# Minibinder variants against the sulfur oxidation protein SoxZ

The target was the sulfur oxidation protein SoxZ from Campylobacterota, and the starting design was a 94-residue minibinder. All structures and binding changes described here were computed, and none was measured.

Target sequence: MAKMKIKAKEKGGVVKVKAMFTSLMADKEESIKKGIKPEYIKYIVAKVNDAVVFEVSTSGFMSENPLVKFKFNGKSGDEITFTTIDNNEKTETGSEKIK

Starting design: SDIQVPFLPIRQPPVEDGEPGAILQLNVKNVKSEKHAERIVKAMGKKNKKILKSLKILSLKDNKKKKAYDVIALAVLQNGAKVELQITFEKAKN

A model of the two together, with the target as the first chain:
């Protein structure tokens, strides 16, 4: 299973993005209650051609398997790359071609 | 406060005024009341004043079926970008 599901589609110079990340979003308190390791995404950034097109610090505030939607000026054929950082400083990356 | 709030996105708006450029779906647990949910939104705006011009509640519903308060808020960033926050405030189990 992919850790990120990214859909990006361009129409008229505007790219619409939908991205879902696989994460329990379990903070320390919830992890103790559930008997699991604390793990949540705290930072998400998306880049196209090395330029940031979306950035958010979540601090575990988003729901389990977080979903983000956003728009930016871009074109099909370019590649969008997401990077996430979790509370243990672990990074994950994922890329998708813009349709 | 005891809840860290998201650092909102930086983006250029692709469309004319009134349209949000981003939508974030957030979930906050252990919410005691409608007033508690409102206080959390106000705290989000206060904590993020360096990046937000404003954070305003557009709607708040007591969704008894979900046992949550469903809030839609509009965040306007210092750069003028608009972000819609769709926040589910799950009610405390007491």
């Amino acid at each position: 299973m992919a850790k990120m599901k990214i859909k990006a589609k361009e129409k008229g110079g505007v790219v619409k993005v939908k991205a879902m990340f696989t994460s329990l979003m379990a903070d320390k308190e919830e992890s103790i209650k559930k008997g699991i390791k604390p793990e949540y995404i705290k930072y998400i950034v998306a880049k196209v051609n090395d330029a940031v097109v979306f950035e958010v610090s979540t601090s575990g505030f988003m729901s389990e398997n977080p979903l983000v939607k956003f728009k930016f000026n871009g074109k099909s054929g370019d590649e969008i790359t997401f990077t996430t950082i979790d509370n243990n400083e672990k990074t994950e990356t994922g890329s998708e071609k813009i349709k | 406060s005891d809840i860290q709030v998201p650092f909102l996105p930086i983006r250029q708006p692709p469309v004319e005024d009134g349209e949000p450029g981003a939508i974030l779906q957030l979930n906050v647990k252990n919410v005691k009341s409608e007033k508690h949910a409102e206080r959390i939104v106000k705290a989000m705006g206060k904590k993020n004043k360096k990046i937000l011009k404003s954070l305003k509640i557009l709607s708040l519903k007591d969704n008894k079926k979900k046992k949550a308060y469903d809030v839609i808020a509009l965040a306007v960033l210092q750069n003028g970008a608009k972000v819609e926050l769709q926040i589910t405030f799950e009610k405390a189990k007491n």

The binder's second strand lay along the target, with backbone hydrogen bonds from binder G21, I23 and N27 to target K71, K69 and F61, respectively. Binder A22 rested on target F70, L24 on target F54 and V68, and L26 on target M62. Nearer the binder's N-terminus, I3 and P6 met target F61, Q4 hydrogen-bonded to target S59, F7 lay against target S57, and P9 touched target F54. Binder K29 formed a salt bridge with target E30 but sat near target K34.

Each variant was built from, and compared with, the best design so far, called the parent.

## 1. V15->E

V15->E came out behind the parent in the prediction. The valine, in a binder loop, had grazed target K71, while the glutamate found no lasting partner. Opposite charges evidently were not enough to produce a salt bridge from this position, and V15 stayed.

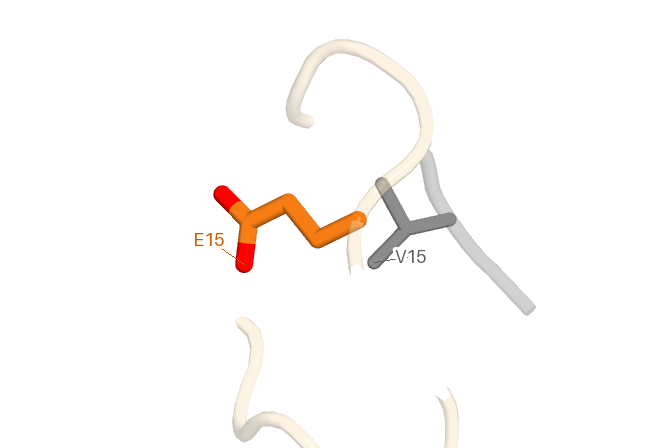
V15->E with the old binder laid onto the new pose, old side chain gray and new orange; target residues, blue in close-ups, are too distant to appear here. Throughout, dashed lines are the polar contacts of just the one model drawn; some don't hold up in repeat predictions, and the text doesn't count them.

## 2. F7->K

F7->K scored about level with the parent and was not kept. The loop phenylalanine had rested on target S57, which the lysine only brushed. Elsewhere, binder V15 settled against target K71 and binder D17 formed a salt bridge with it, possibly offsetting the lost packing.

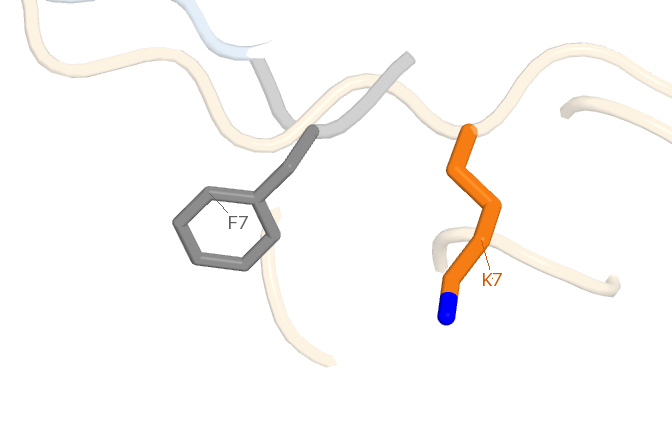
F7->K with the old binder laid onto the new pose and no target residue near enough to draw.

## 3. P6->Q

With P6->Q, the modelled interaction got weaker. The loop proline had sat against the ring of target F61, whereas the glutamine variant could not be placed reliably. Losing a rigid, nonpolar partner for that ring was a plausible cause, though there were no dependable new contacts to examine. P6 was retained.

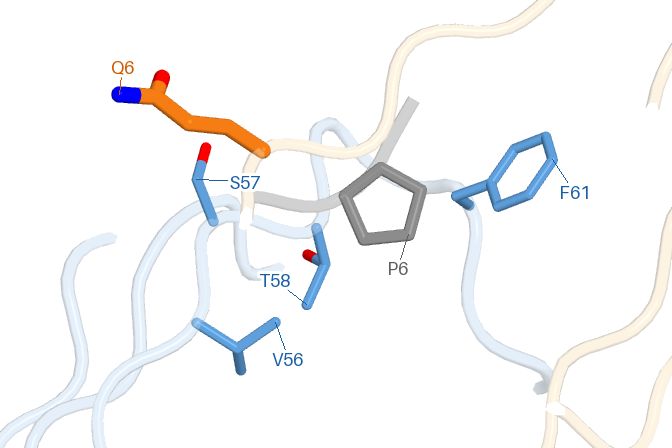
P6->Q with the variant laid onto the parent's pose, beside target V56, S57, T58 and F61.

## 4. G21->K and Q25->L

The predicted effect of G21->K with Q25->L was negative, and both were dropped. Binder position 21 lost its backbone hydrogen bond to target K71, leaving the lysines in glancing contact. On the second strand, Q25 had skimmed target M62, S63 and L67, while leucine nestled against target L67 and K69. Binder P13 also reached target V53. Repulsion from target K71 may have outweighed the added packing, but the mutations were not tested separately.

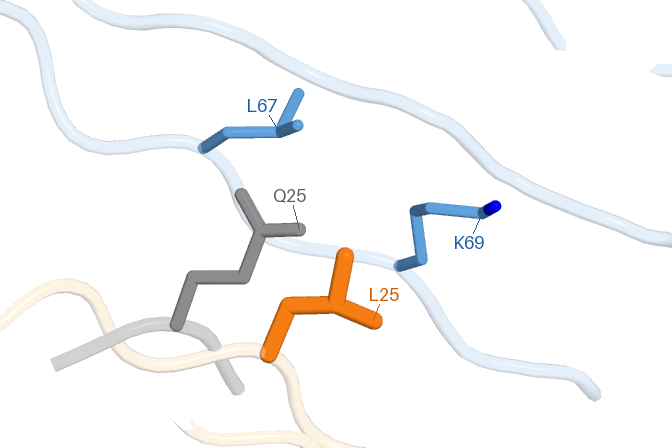
Q25->L with target L67 and K69.

## 5. E19->R

E19->R scored below the parent, which stayed in place. The loop glutamate had lightly touched target K71; the arginine held no stable contact, and binder L26 came away from target M62. Reversing the charge probably made this loop a poorer neighbour for the target lysine.

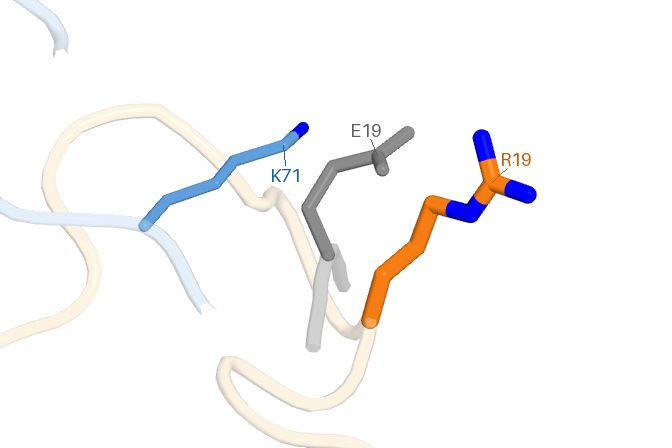
E19->R with target K71.

## 6. I3->M and P6->T

The variant carrying I3->M and P6->T probably came out behind in the prediction, and was set aside. Methionine lay against target F61 as isoleucine had. Threonine gave up the proline's contact with that ring and made a backbone hydrogen bond to target S57. Binder I23 gained packing against target K69, while binder K93 approached the like-charged target K33. A preference for proline at position 6 would fit variant 3 too, although this pair could not establish it.

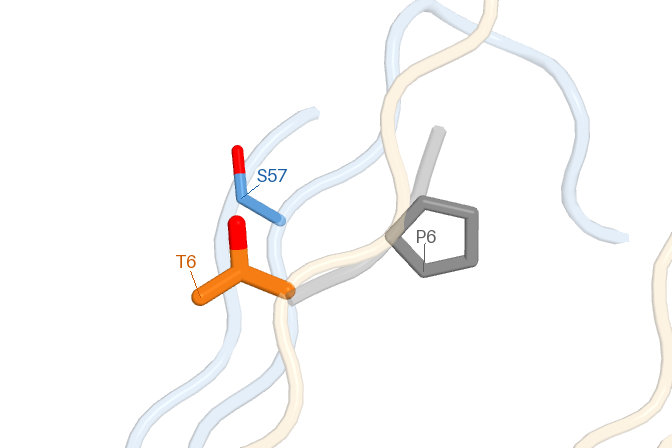
P6->T with target S57, the old binder laid onto the new pose.

## 7. P9->F and E16->D

P9->F with E16->D was predicted to bind far better, and became the parent. In the binder's first strand, P9 had touched target F54; F9 lay against target E55 and formed a backbone hydrogen bond with target S57. Binder V15 also tucked against target V14, K71 and F72. Neither glutamate nor aspartate at loop position 16 had a persistent contact.

Proline lacks a backbone NH, so replacing it may have let the strand pair with the target. The contacts pointed toward position 9, but neither mutation was isolated.

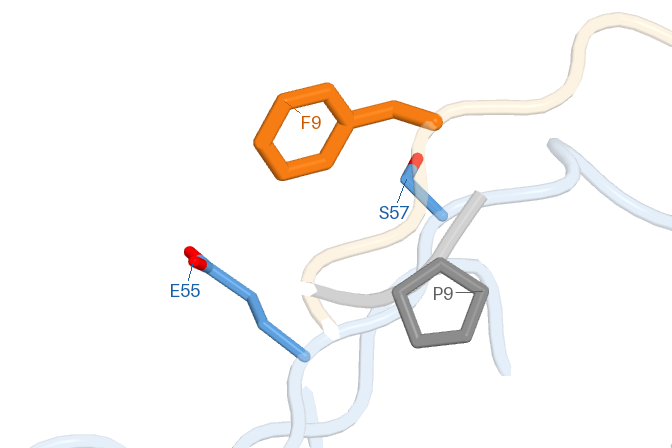
P9->F with target E55 and S57, the old binder laid onto the new pose.

## 8. L24->Q

L24->Q made the modelled interaction far weaker and was discarded. From the second strand, leucine had nestled against target V56 and V68, whereas glutamine leaned on target F54. Binder I23 lost its packing with target K69, and binder Q25 its hydrogen bonds to target S63, although binder D16 gained one to target N73. A polar amide apparently suited the valine patch poorly and unsettled its neighbours along the strand.

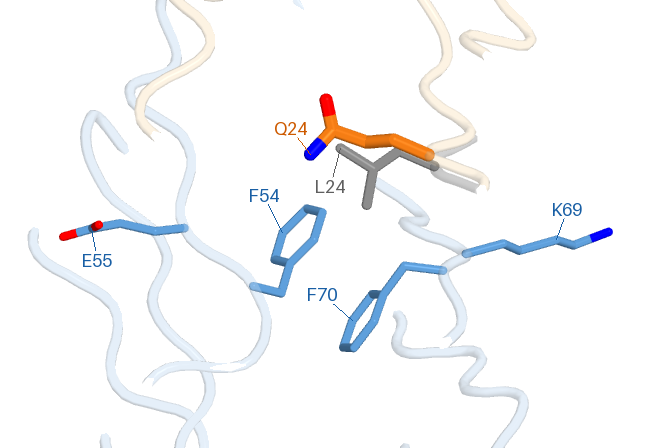
L24->Q with target F54, E55, K69 and F70, the old binder laid onto the new pose.

## 9. A22->Q

A22->Q scored far below the parent, so alanine stayed. This second-strand residue had rested on target F70. Glutamine touched target F54 as well, but binder Q25 lost a hydrogen bond to target S63. The longer, polar side chain probably crowded an aromatic site better suited to a methyl group.

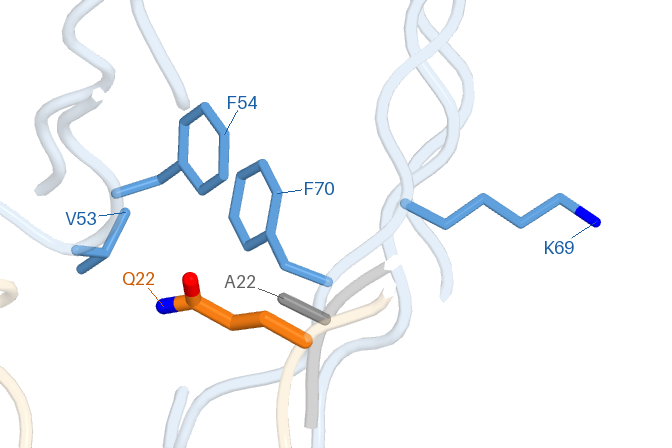
A22->Q with target V53, F54, K69 and F70.

## 10. F7->P

F7->P came out ahead in the prediction and was carried forward. In the parent, the phenylalanine only skimmed target S57, T58 and S59. Proline fitted against target T58, S59 and F61, with a backbone hydrogen bond to T58. Its compact ring may have held the binder loop in a shape matching this target loop, a fit not seen with lysine in variant 2.

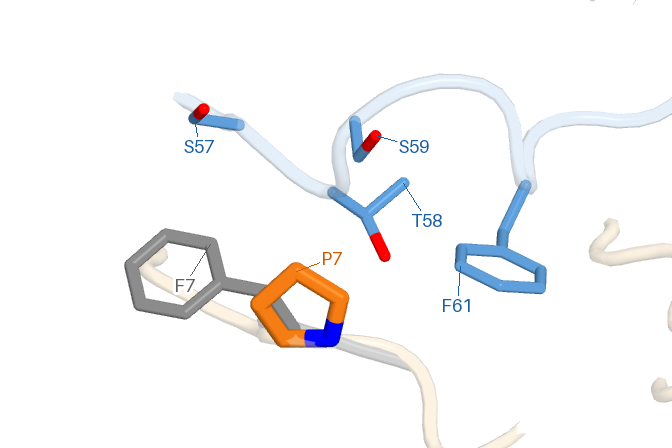
F7->P with target S57, T58, S59 and F61.

## 11. I23->V

The predicted effect of I23->V was neutral, and I23 remained. Valine preserved both the backbone hydrogen bond and the packing with target K69. Both residues are beta-branched and suit strands, so isoleucine's extra carbon seemed to matter little.

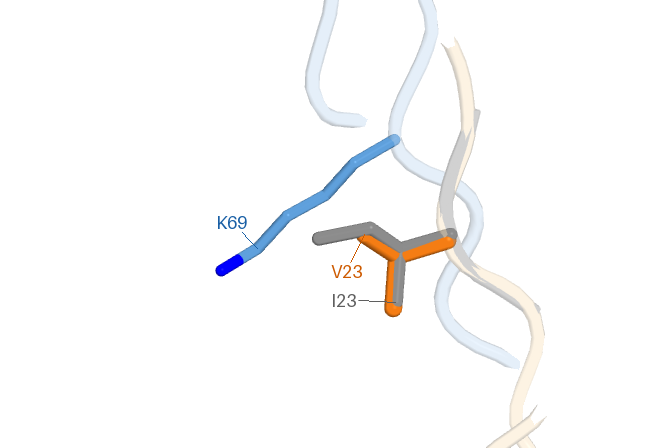
I23->V with target K69.

## 12. G21->D

The modelled interaction got stronger with G21->D, which joined the parent. Aspartate kept the glycine's backbone hydrogen bond to target K71, and the backbone of neighbouring binder P20 gained a hydrogen bond to the same lysine. Negative charge may have helped settle the loop there, consistent with the setback for the lysine-bearing variant 4, although D21 itself showed no salt bridge.

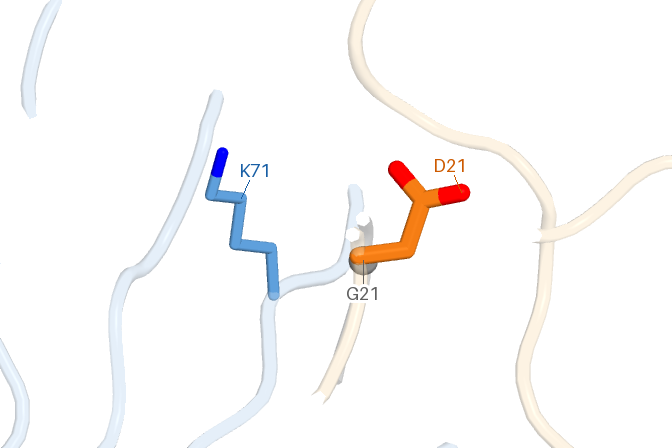
G21->D with target K71.

## 13. K93->R

K93->R left the prediction essentially unchanged and was not adopted. Near the binder's C-terminus, arginine sat close to target K33 just as lysine had. The swap preserved the positive charge and presumably any repulsion.

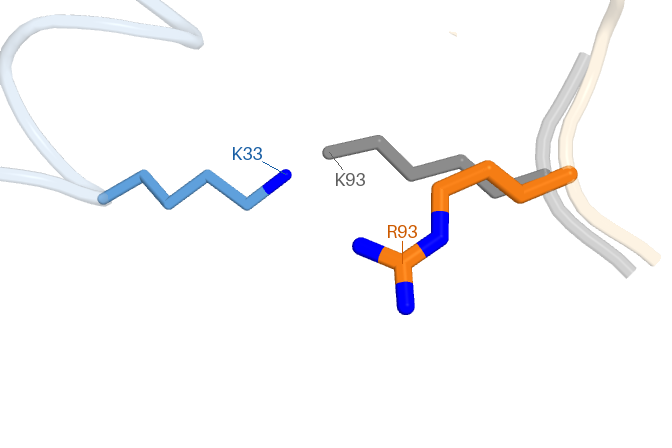
K93->R with target K33.

## 14. P7->K and N27->T

Together, P7->K and N27->T had a strongly negative predicted effect, and neither was kept. Lysine replaced the proline's contacts with target T58, S59 and F61 by a backbone hydrogen bond to target S57. On the second strand, threonine retained the backbone bond to target F61 and hydrogen-bonded to target S63, where asparagine had packed. Variant 10 made the loss of proline the likelier cause, but a cost from T27 could not be excluded.

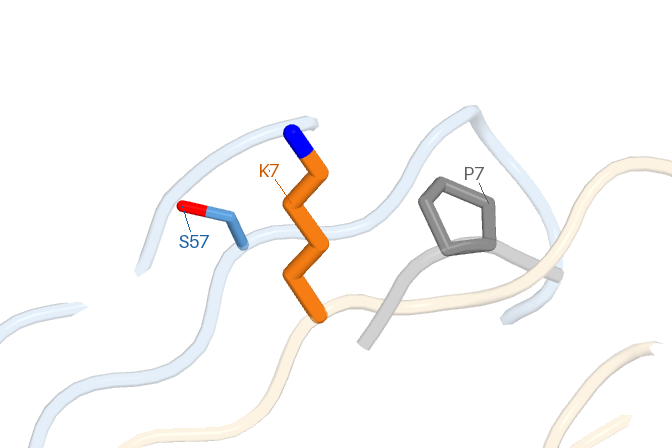
P7->K with target S57, the old binder laid onto the new pose.

## 15. I23->L and Q86->I

I23->L with Q86->I scored on a par with the parent, which was retained. Leucine kept the backbone hydrogen bond to target K69 but lost the packing against it. Position 86, on the binder's fifth strand, had no regular target partner before or after. Alongside variant 11, this suggested that position 23 contributed mainly through its backbone.

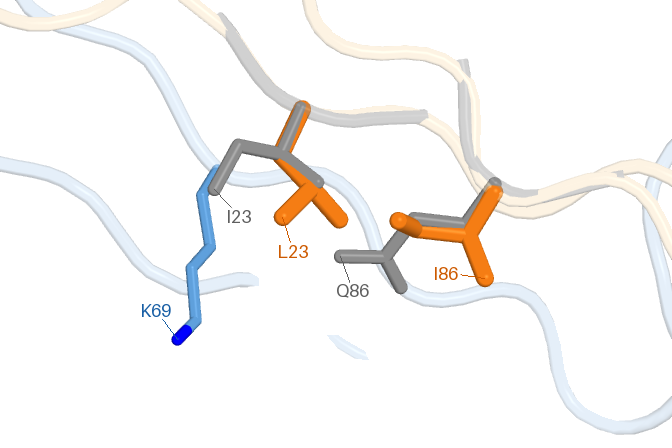
I23->L and Q86->I, with target K69.

## 16. R11->A and L26->E

The R11->A and L26->E variant was predicted to bind far worse and was dropped. In the first strand, arginine had lain against target V52 and E55, holding E55 by both a backbone hydrogen bond and a salt bridge. Alanine instead touched and backbone-paired with target V53. In the second strand, leucine had covered target F61 and M62, while glutamate kept only F61.

The pose shifted: binder P7 left target T58 and S59 for a backbone bond with target S57, and binder L8 and F9 met target V56 and V52, respectively. The lost salt bridge, the charge placed on a nonpolar patch, or both could have been responsible.

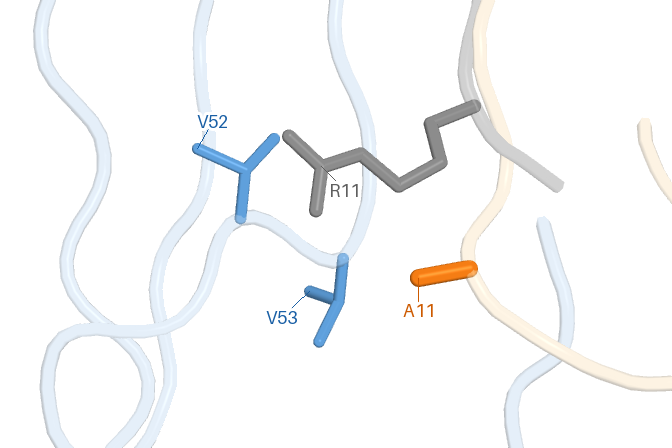
R11->A with target V52 and V53, the old binder laid onto the new pose.

## 17. D21->L and N27->I

D21->L with N27->I fell behind in the prediction, leaving the parent unchanged. The backbone hydrogen bonds to target K71 and F61 survived, but isoleucine lacked the asparagine's packing against target S63. Binder P20 lost its bond to target K71, binder P7 no longer packed against target T58, and binder P13 moved from target F72 to V53. Removing the aspartate plausibly undid the gain of variant 12, though its share could not be separated from that of I27.

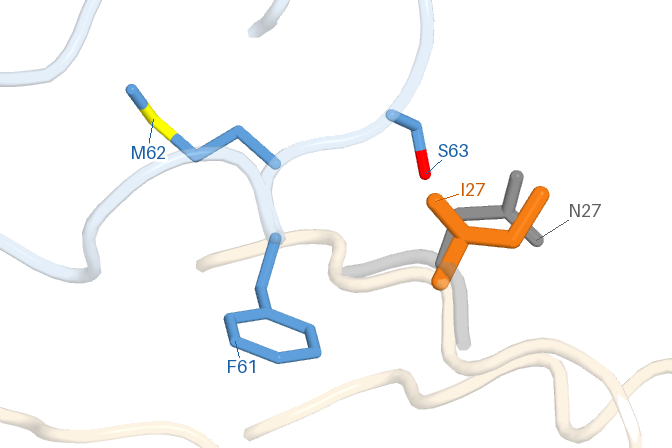
N27->I with target F61, M62 and S63.

## The final design

Variant 12 was the best overall. It carried F7->P, P9->F, E16->D and G21->D, had a confidently modelled interface, and was predicted to bind far better than the start.

Final sequence: SDIQVPPLFIRQPPVDDGEPDAILQLNVKNVKSEKHAERIVKAMGKKNKKILKSLKILSLKDNKKKKAYDVIALAVLQNGAKVELQITFEKAKN

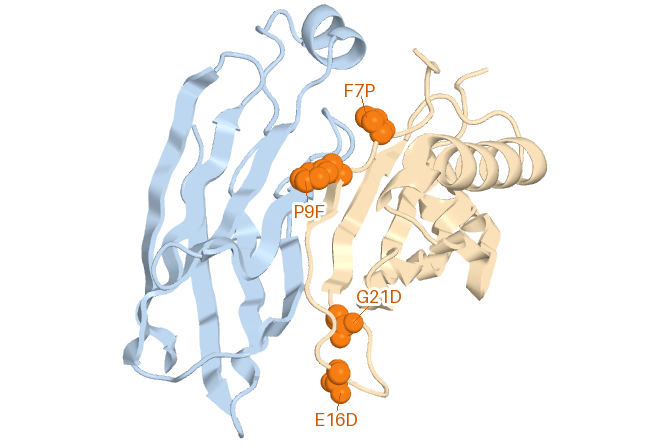
The final complex, with the target pale blue, the binder pale orange and the side chains that differ from the start as orange spheres.

## What SoxZ wants from a binder

The predictions favored backbone pairing along both interface strands: binder F9 and R11 with target S57 and E55, and binder positions 21, 23, 25 and 27 with target K71, K69, S63 and F61. Between those bonds, they favored a small residue at binder 22 against target F70 and an aliphatic one at 24 against target V56 and V68. Position 23 tolerated isoleucine, valine or leucine. Support for a non-proline residue at binder 9, arginine at 11 facing target E55, and leucine at 26 over target F61 and M62 came only from paired mutations.

In the binder's loops, the predictions favored prolines at 6 and 7 beside target F61, valine at 15 against target V14, K71 and F72, and acidic residues at 19 and 21 near target K71.

The clearest predicted penalties from single mutations came with glutamine at binder 22 or 24. The predictions also argued against positive charge near target K71, glutamate at binder 15 and polar replacements for the prolines at 6 and 7, and, less certainly, against a charge at 26.